# Editing a nanobody against an SH3 domain-containing protein

The target, an SH3 domain-containing protein: MRKFMIALLGASVLAGAAEAYDGEQFVVCKLNPLGDNFLALRSCGSTSCDVIRKLGPDTFVITMEPYATNGWREVIVQQSSQDWSYAGVKGWVYGKYICHVDLSE

The starting nanobody, numbered sequentially rather than by an antibody scheme: QVQLQESGGGLVQPGGSLRLSCTASESILSMIVLGWYRQISGKERELVARIKVRRNIKDYSDSVKGRFTITRDNTKNTVYLQMNSLKRGDTAVYYCNAIYRDGRVFVPIWGQGTQVTVSS

Predicted structure:
Amino acid sequence: MRKFMIALLGASVLAGAAEAYDGEQFVVCKLNPLGDNFLALRSCGSTSCDVIRKLGPDTFVITMEPYATNGWREVIVQQSSQDWSYAGVKGWVYGKYICHVDLSE
Amino acid sequence: QVQLQESGGGLVQPGGSLRLSCTASESILSMIVLGWYRQISGKERELVARIKVRRNIKDYSDSVKGRFTITRDNTKNTVYLQMNSLKRGDTAVYYCNAIYRDGRVFVPIWGQGTQVTVSS
């Protein structure tokens, strides 16, 4: 009689209660209108990474994670404040220059 | 992998009502957004109603506010669109939509659509 005993992994604990981060709406803010007046959207979270797009003031974005990494946040660009398609260009911005949009009002 | 199936479309007179249903092959609690879009012949697909699942925030296009209501039944993995006071201009193919997150990607899922025709 052959018995196949597959060792269980200790990873049977499911993280099914962990909810995916939906993203939160932010808007480009705190730019100097007399300076460059744009926020660089970059290919990674560093000033050495390529600039993919220049974001003007009042550009809306959705954050990919609830926190910054070394001051950088991954975002999806929205075409308008009502664009919840999640289909926009994705990239990294310096988090100081995005402000949370308060949806409670 | 996730599949959406719409039902409840049909022919109705102006002023009438219809209820559309959309059943997901997986839990709708795992989705970020559930919604209804429509495509009026010759036009771009447009948002009708949406639920952001985590906070249960509902949005409606201006053209349907006060007439349409989006709801859901989490135990049946079903989202509904109650359409009241239907107008000829509501004639369209109605699509169910869900968005879920797979790692670093947001994935849209679409149903095949159900025709709603408002005609006398």

All structures and effects on binding here are computational predictions, not measurements.

## K52N, I99V and R101G

This mutant is a large predicted loss against the starting design, our first baseline. Binder R101 pairs with target E65 and hydrogen-bonds to the backbone of target Y21 and M64, which requires a side chain that glycine lacks. The other edits shorten residues resting against target W84, S85 and Y86, so any of the three could be responsible.

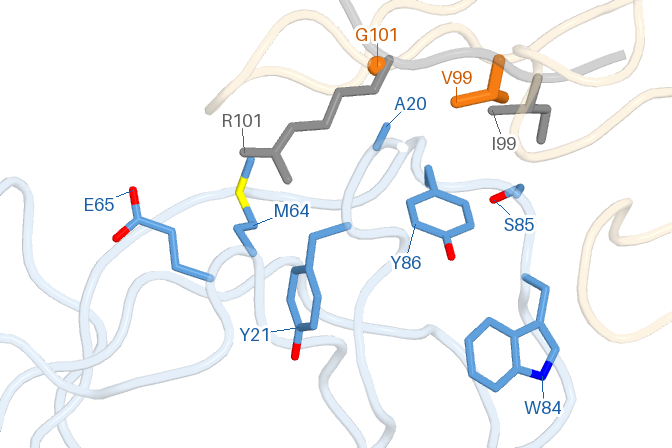
I99V and R101G (old side chains gray, new orange) near target Y21, M64, E65 and Y86 (blue). Only one of the repeated predictions is pictured each time, with dashes for its possible hydrogen bonds; the text goes by what most predictions agree on, which may be fewer bonds.

## I32G and R104D

The pair underperforms badly in silico. Glycine removes the side chain touching target D22 and Y86. Aspartate reverses the charge that forms a salt bridge with target E74, plausibly turning attraction into repulsion.

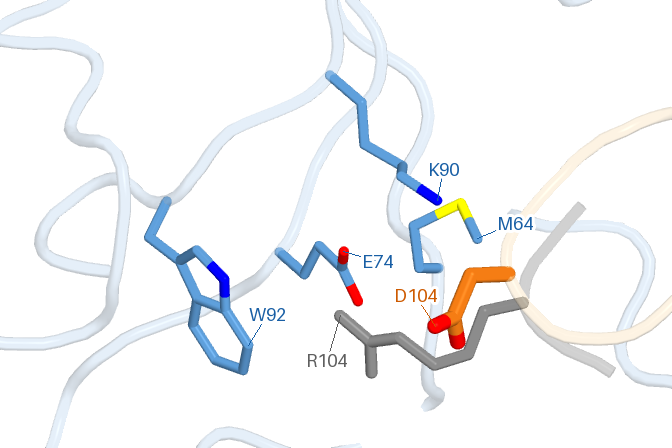
R104D, overlaid on the baseline pose, with target E74 and K90.

## K58I and V105E

These edits are computed to be favorable, and both enter the baseline. Binder V105 has no consistent partner, whereas glutamate forms a salt bridge with target K90. That is the likelier source of the gain, since binder position 58 makes no lasting contact either way, but neither edit is tested alone.

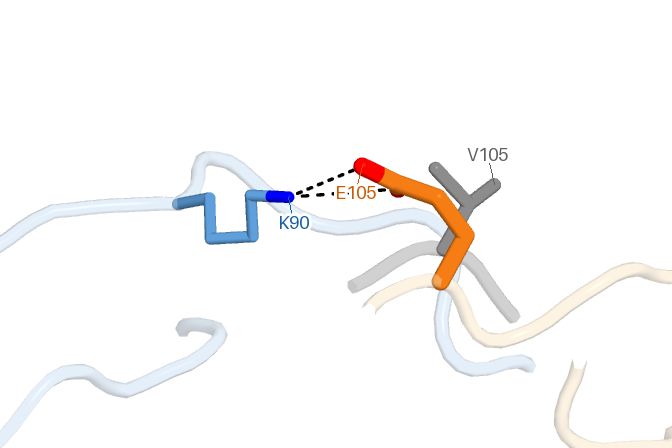
V105E beside target K90.

## R54D and R101F

This mutant is predicted to bind far more weakly. Binder R54 pairs with target D22 and hydrogen-bonds to the backbone of target A20, so aspartate would set acid against acid. Phenylalanine, though bulky, can supply none of binder R101's polar bonds.

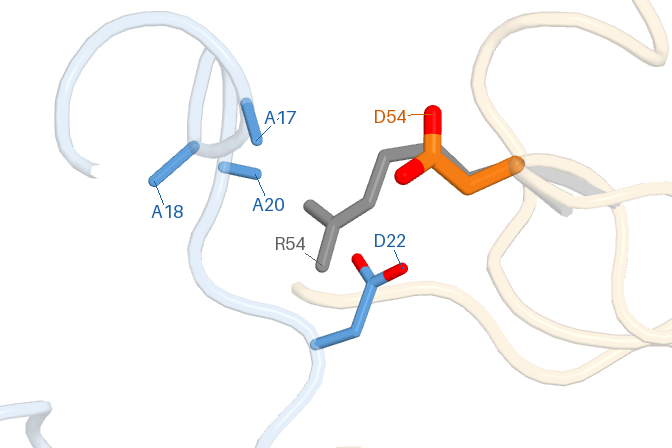
R54D, overlaid on the baseline pose, with target A20 and D22.

## I57A, R101S and E105D

Together these bring a large predicted loss. Alanine trims the side chain touching the target's own E105, and serine cannot form a salt bridge with target E65. Aspartate keeps the charge of binder E105 but has less reach toward target K90.

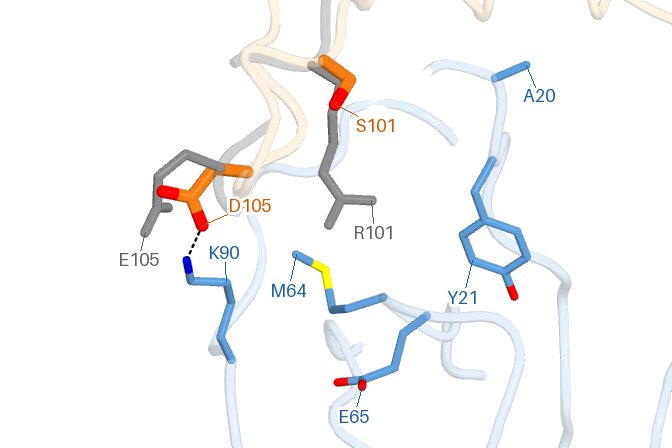
R101S and E105D with target Y21, M64, E65 and K90.

## E105D and F106L

The combination is computed to be strongly unfavorable. Binder F106, in CDR3, nestles against target D22, M64, I76 and Y86. Leucine is hydrophobic too, but may fill this largely nonpolar patch less well than a flat ring. The shorter acid facing target K90 may also contribute.

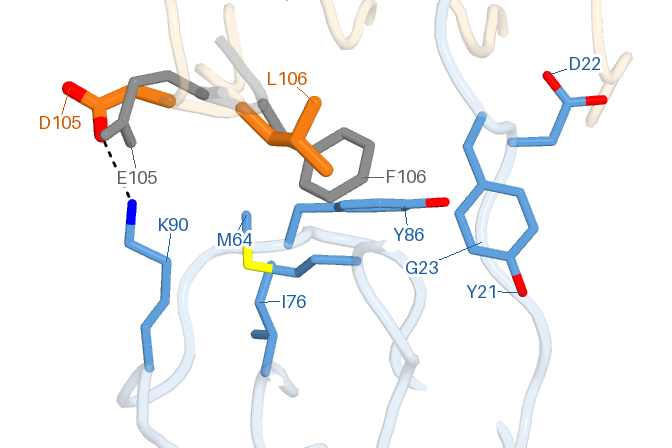
F106L and E105D with target M64, I76, Y86 and K90.

## R50L and R101D

In silico, this mutant greatly underperforms the baseline. Binder R50 lies against target W84 and hydrogen-bonds to the backbone of target Q82, a bond leucine's side chain cannot make. R101D would confront target E65 with a like charge.

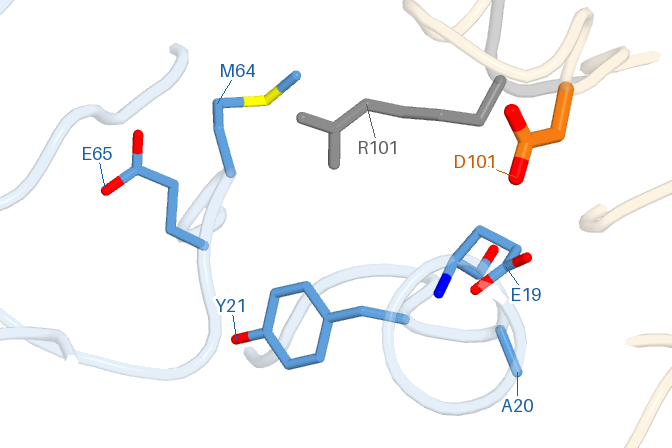
R101D near target Y21, M64 and E65.

## R55K and F106L

Much weaker binding is predicted for this pair. Binder R55 only grazes target L103, and lysine preserves its charge. Suspicion therefore falls on F106L, which again takes the ring away from target M64, I76 and Y86.

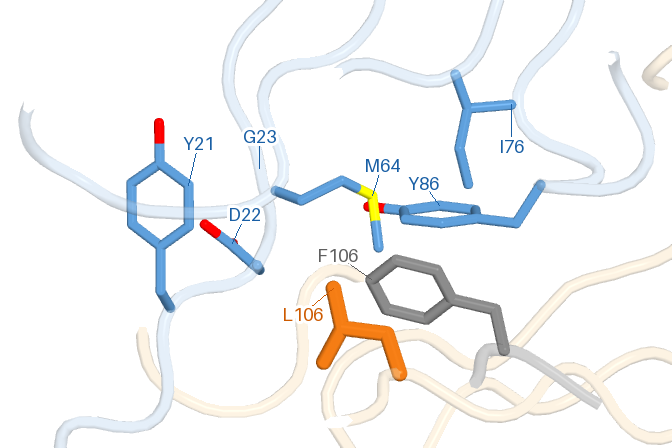
F106L among target D22, M64, I76 and Y86.

## I32A, R50H and N56G

This mutant outperforms the baseline in silico and replaces it. In CDR1, alanine still touches target D22 but loses target Y86. In CDR2, histidine stays against target W84 while giving up the bond to target Q82, and position 56 has no regular partner before or after.

Meanwhile, binder R55 regains a salt bridge with target E24 seen in the starting design. The smaller residues may let the loops settle differently, but the contacts do not clearly explain the gain.

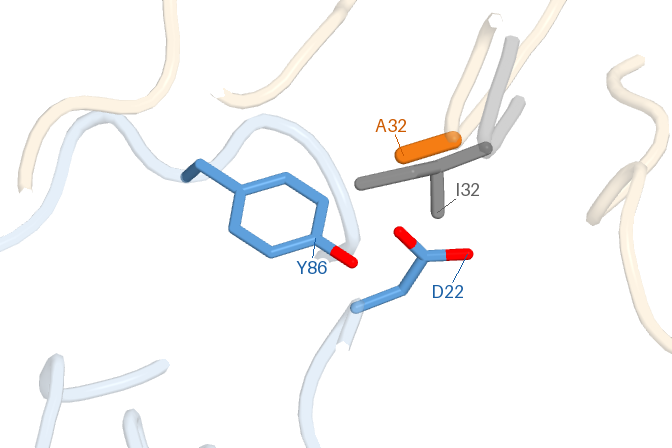
I32A beside target D22 and Y86.

## R104K and F106Y

These conservative edits give a large predicted loss. Binder R104 now bridges target E65 and E74, which lysine's smaller charged group may struggle to do. Tyrosine keeps binder F106's ring but adds a hydroxyl that may fit poorly near target M64 and I76.

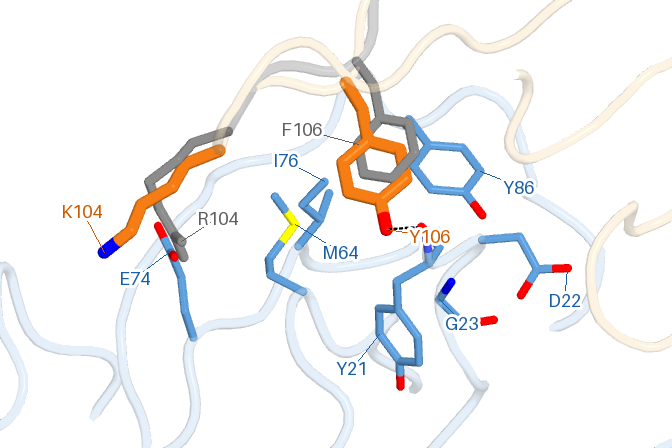
F106Y and R104K with target M64, E74, I76 and Y86.

## D59L and F106V

The mutant is computed to be highly unfavorable. Binder D59 merely brushes target Q82, so the more probable cause is valine, which is too small to cover the surface that F106 does.

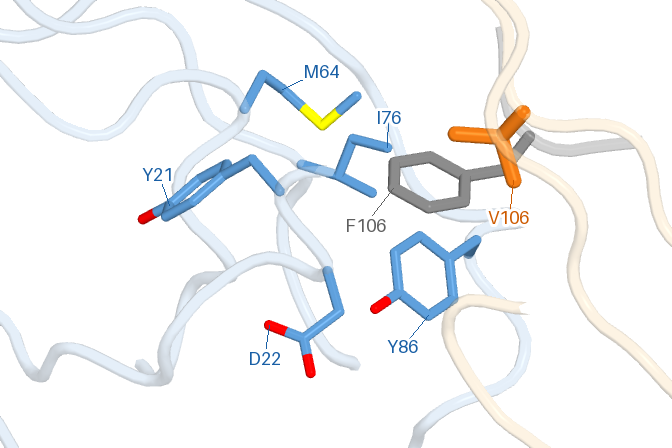
F106V near target M64, I76 and Y86.

## K52E and F106Y

This pair is predicted to bind much more weakly. Binder K52 rests on target W84, and glutamate is generally a poorer partner for an electron-rich ring. F106Y has now appeared in two large predicted losses, though never alone.

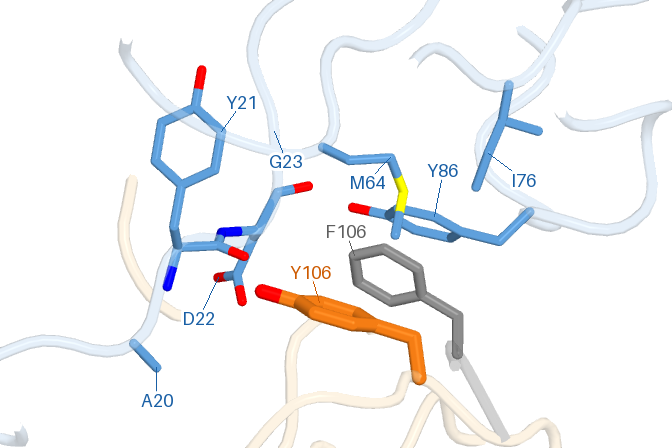
F106Y, overlaid on the baseline pose, with target D22, M64, I76 and Y86.

## F106T

By itself, F106T causes a large predicted loss. Small, polar threonine replaces the ring that meets target D22, M64, I76 and Y86, and no reliable binding arrangement emerges. The leucine, valine and tyrosine mutants also fit the inference that this site prefers a large, wholly nonpolar ring.

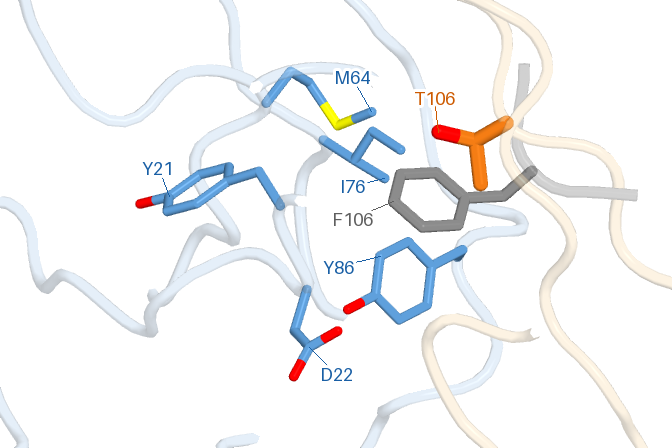
F106T among target D22, M64, I76 and Y86.

## K52W and R101M

The mutant underperforms by a wide margin in silico. Tryptophan may crowd target W84. Methionine could preserve binder R101's packing against target M64, but not its hydrogen bonds or its salt bridge with target E65.

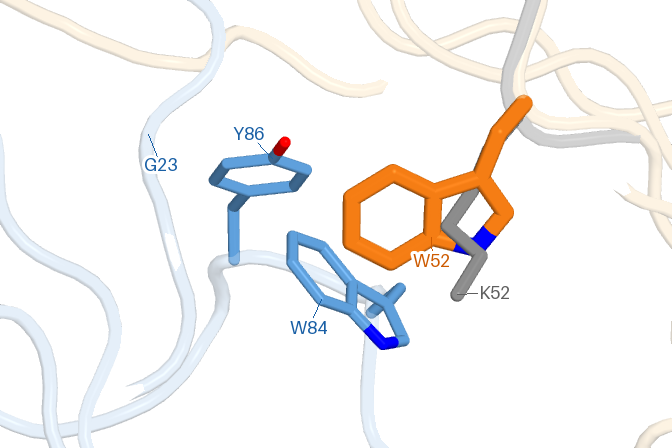
K52W, overlaid on the baseline pose, with target W84 and Y86.

## R54I and R104D

A steep predicted loss follows these edits. Isoleucine removes the charge paired with target D22, while aspartate would place an acid near target E65 and E74. Both plausibly spoil the charge match.

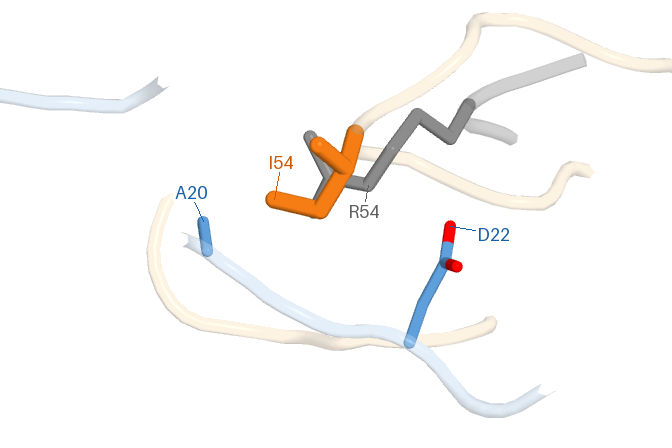
R54I beside target A20 and D22.

## R55K

Alone, R55K is a predicted gain and joins the baseline. Arginine's salt bridge with target E24 gives way to glancing contacts with target E24 and L103, so the contacts do not account for the improvement. The result does support blaming F106L for the earlier paired loss, although the baseline has since changed.

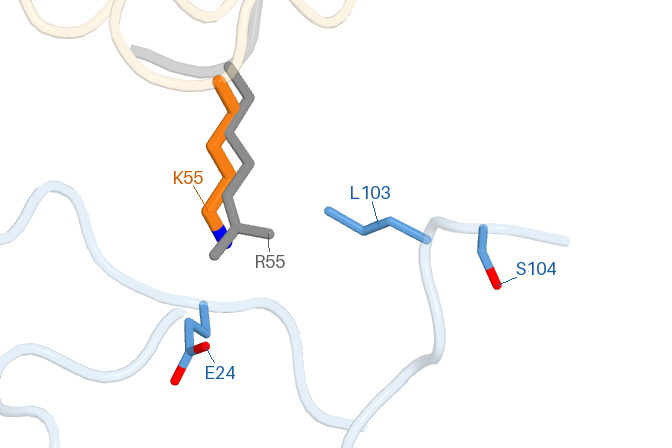
R55K near target E24, L103 and S104.

## R54G, R104P and E105P

This trio is computed to be very unfavorable. It removes the side chains forming salt bridges with target D22, E74 and K90. Consecutive prolines may also distort CDR3, where the backbone of R104 hydrogen-bonds to target K90.

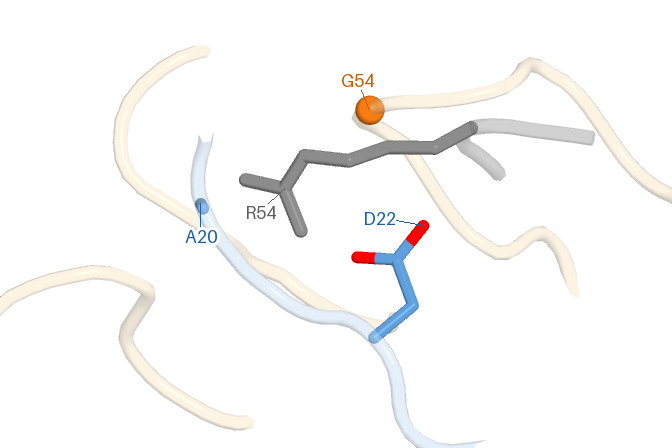
R54G beside target A20 and D22.

## A32P, R54K and E105Y

Far weaker binding is predicted for this mutant. Proline retains the contacts that binder A32 makes in this baseline, with target D22 and Y86. Lysine shifts the salt bridge from target D22 to E19, and tyrosine only skims target K90. Binder I99 also loses touch with target S85. The disturbed charge pairs are a plausible cause, but no edit is isolated.

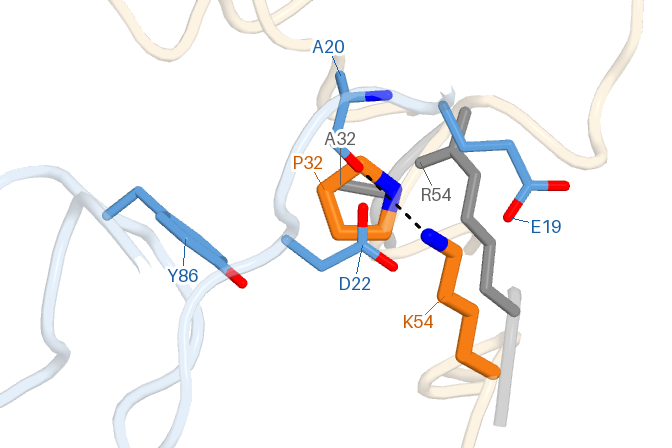
R54K and A32P with target E19, A20, D22 and Y86.

## The best design and what the target wants

The best design carries I32A, R50H, R55K, N56G, K58I and V105E: QVQLQESGGGLVQPGGSLRLSCTASESILSMAVLGWYRQISGKERELVAHIKVRKGIIDYSDSVKGRFTITRDNTKNTVYLQMNSLKRGDTAVYYCNAIYRDGREFVPIWGQGTQVTVSS

It far outperforms the start in silico, with moderate confidence in the predicted interface.

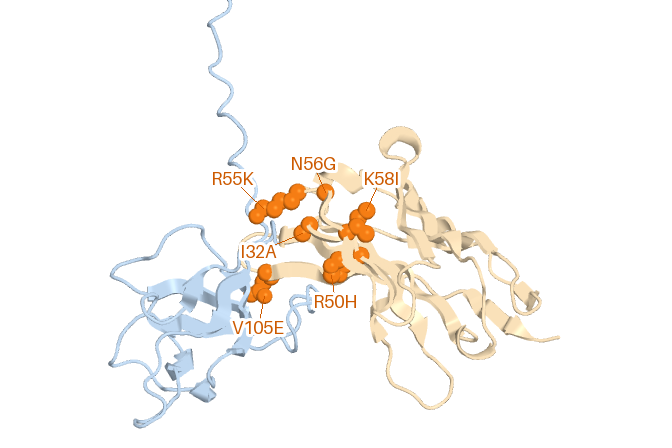
The final complex, with the target pale blue, the binder pale orange and changed side chains as orange spheres.

The predictions favor a nonpolar ring accompanied by matched charges. The clearest case is phenylalanine at binder position 106, against target M64, I76 and Y86. Arginines at binder positions 54, 101 and 104 pair with target D22, E65 and E74, respectively, and glutamate at 105 pairs with target K90, though the evidence for these comes from combined edits.

Binder H50 and K52 cover target W84, while binder A32, V33 and I99 supply nonpolar contact with target Y86. Lysine is favored over arginine at binder position 55, for unclear reasons.

The predictions argue against shrinking binder F106 or adding a hydroxyl to it, and against neutralizing or reversing the paired charges. Even mutants that include charge-preserving swaps at those positions fare poorly, suggesting that reach and shape matter as well as charge.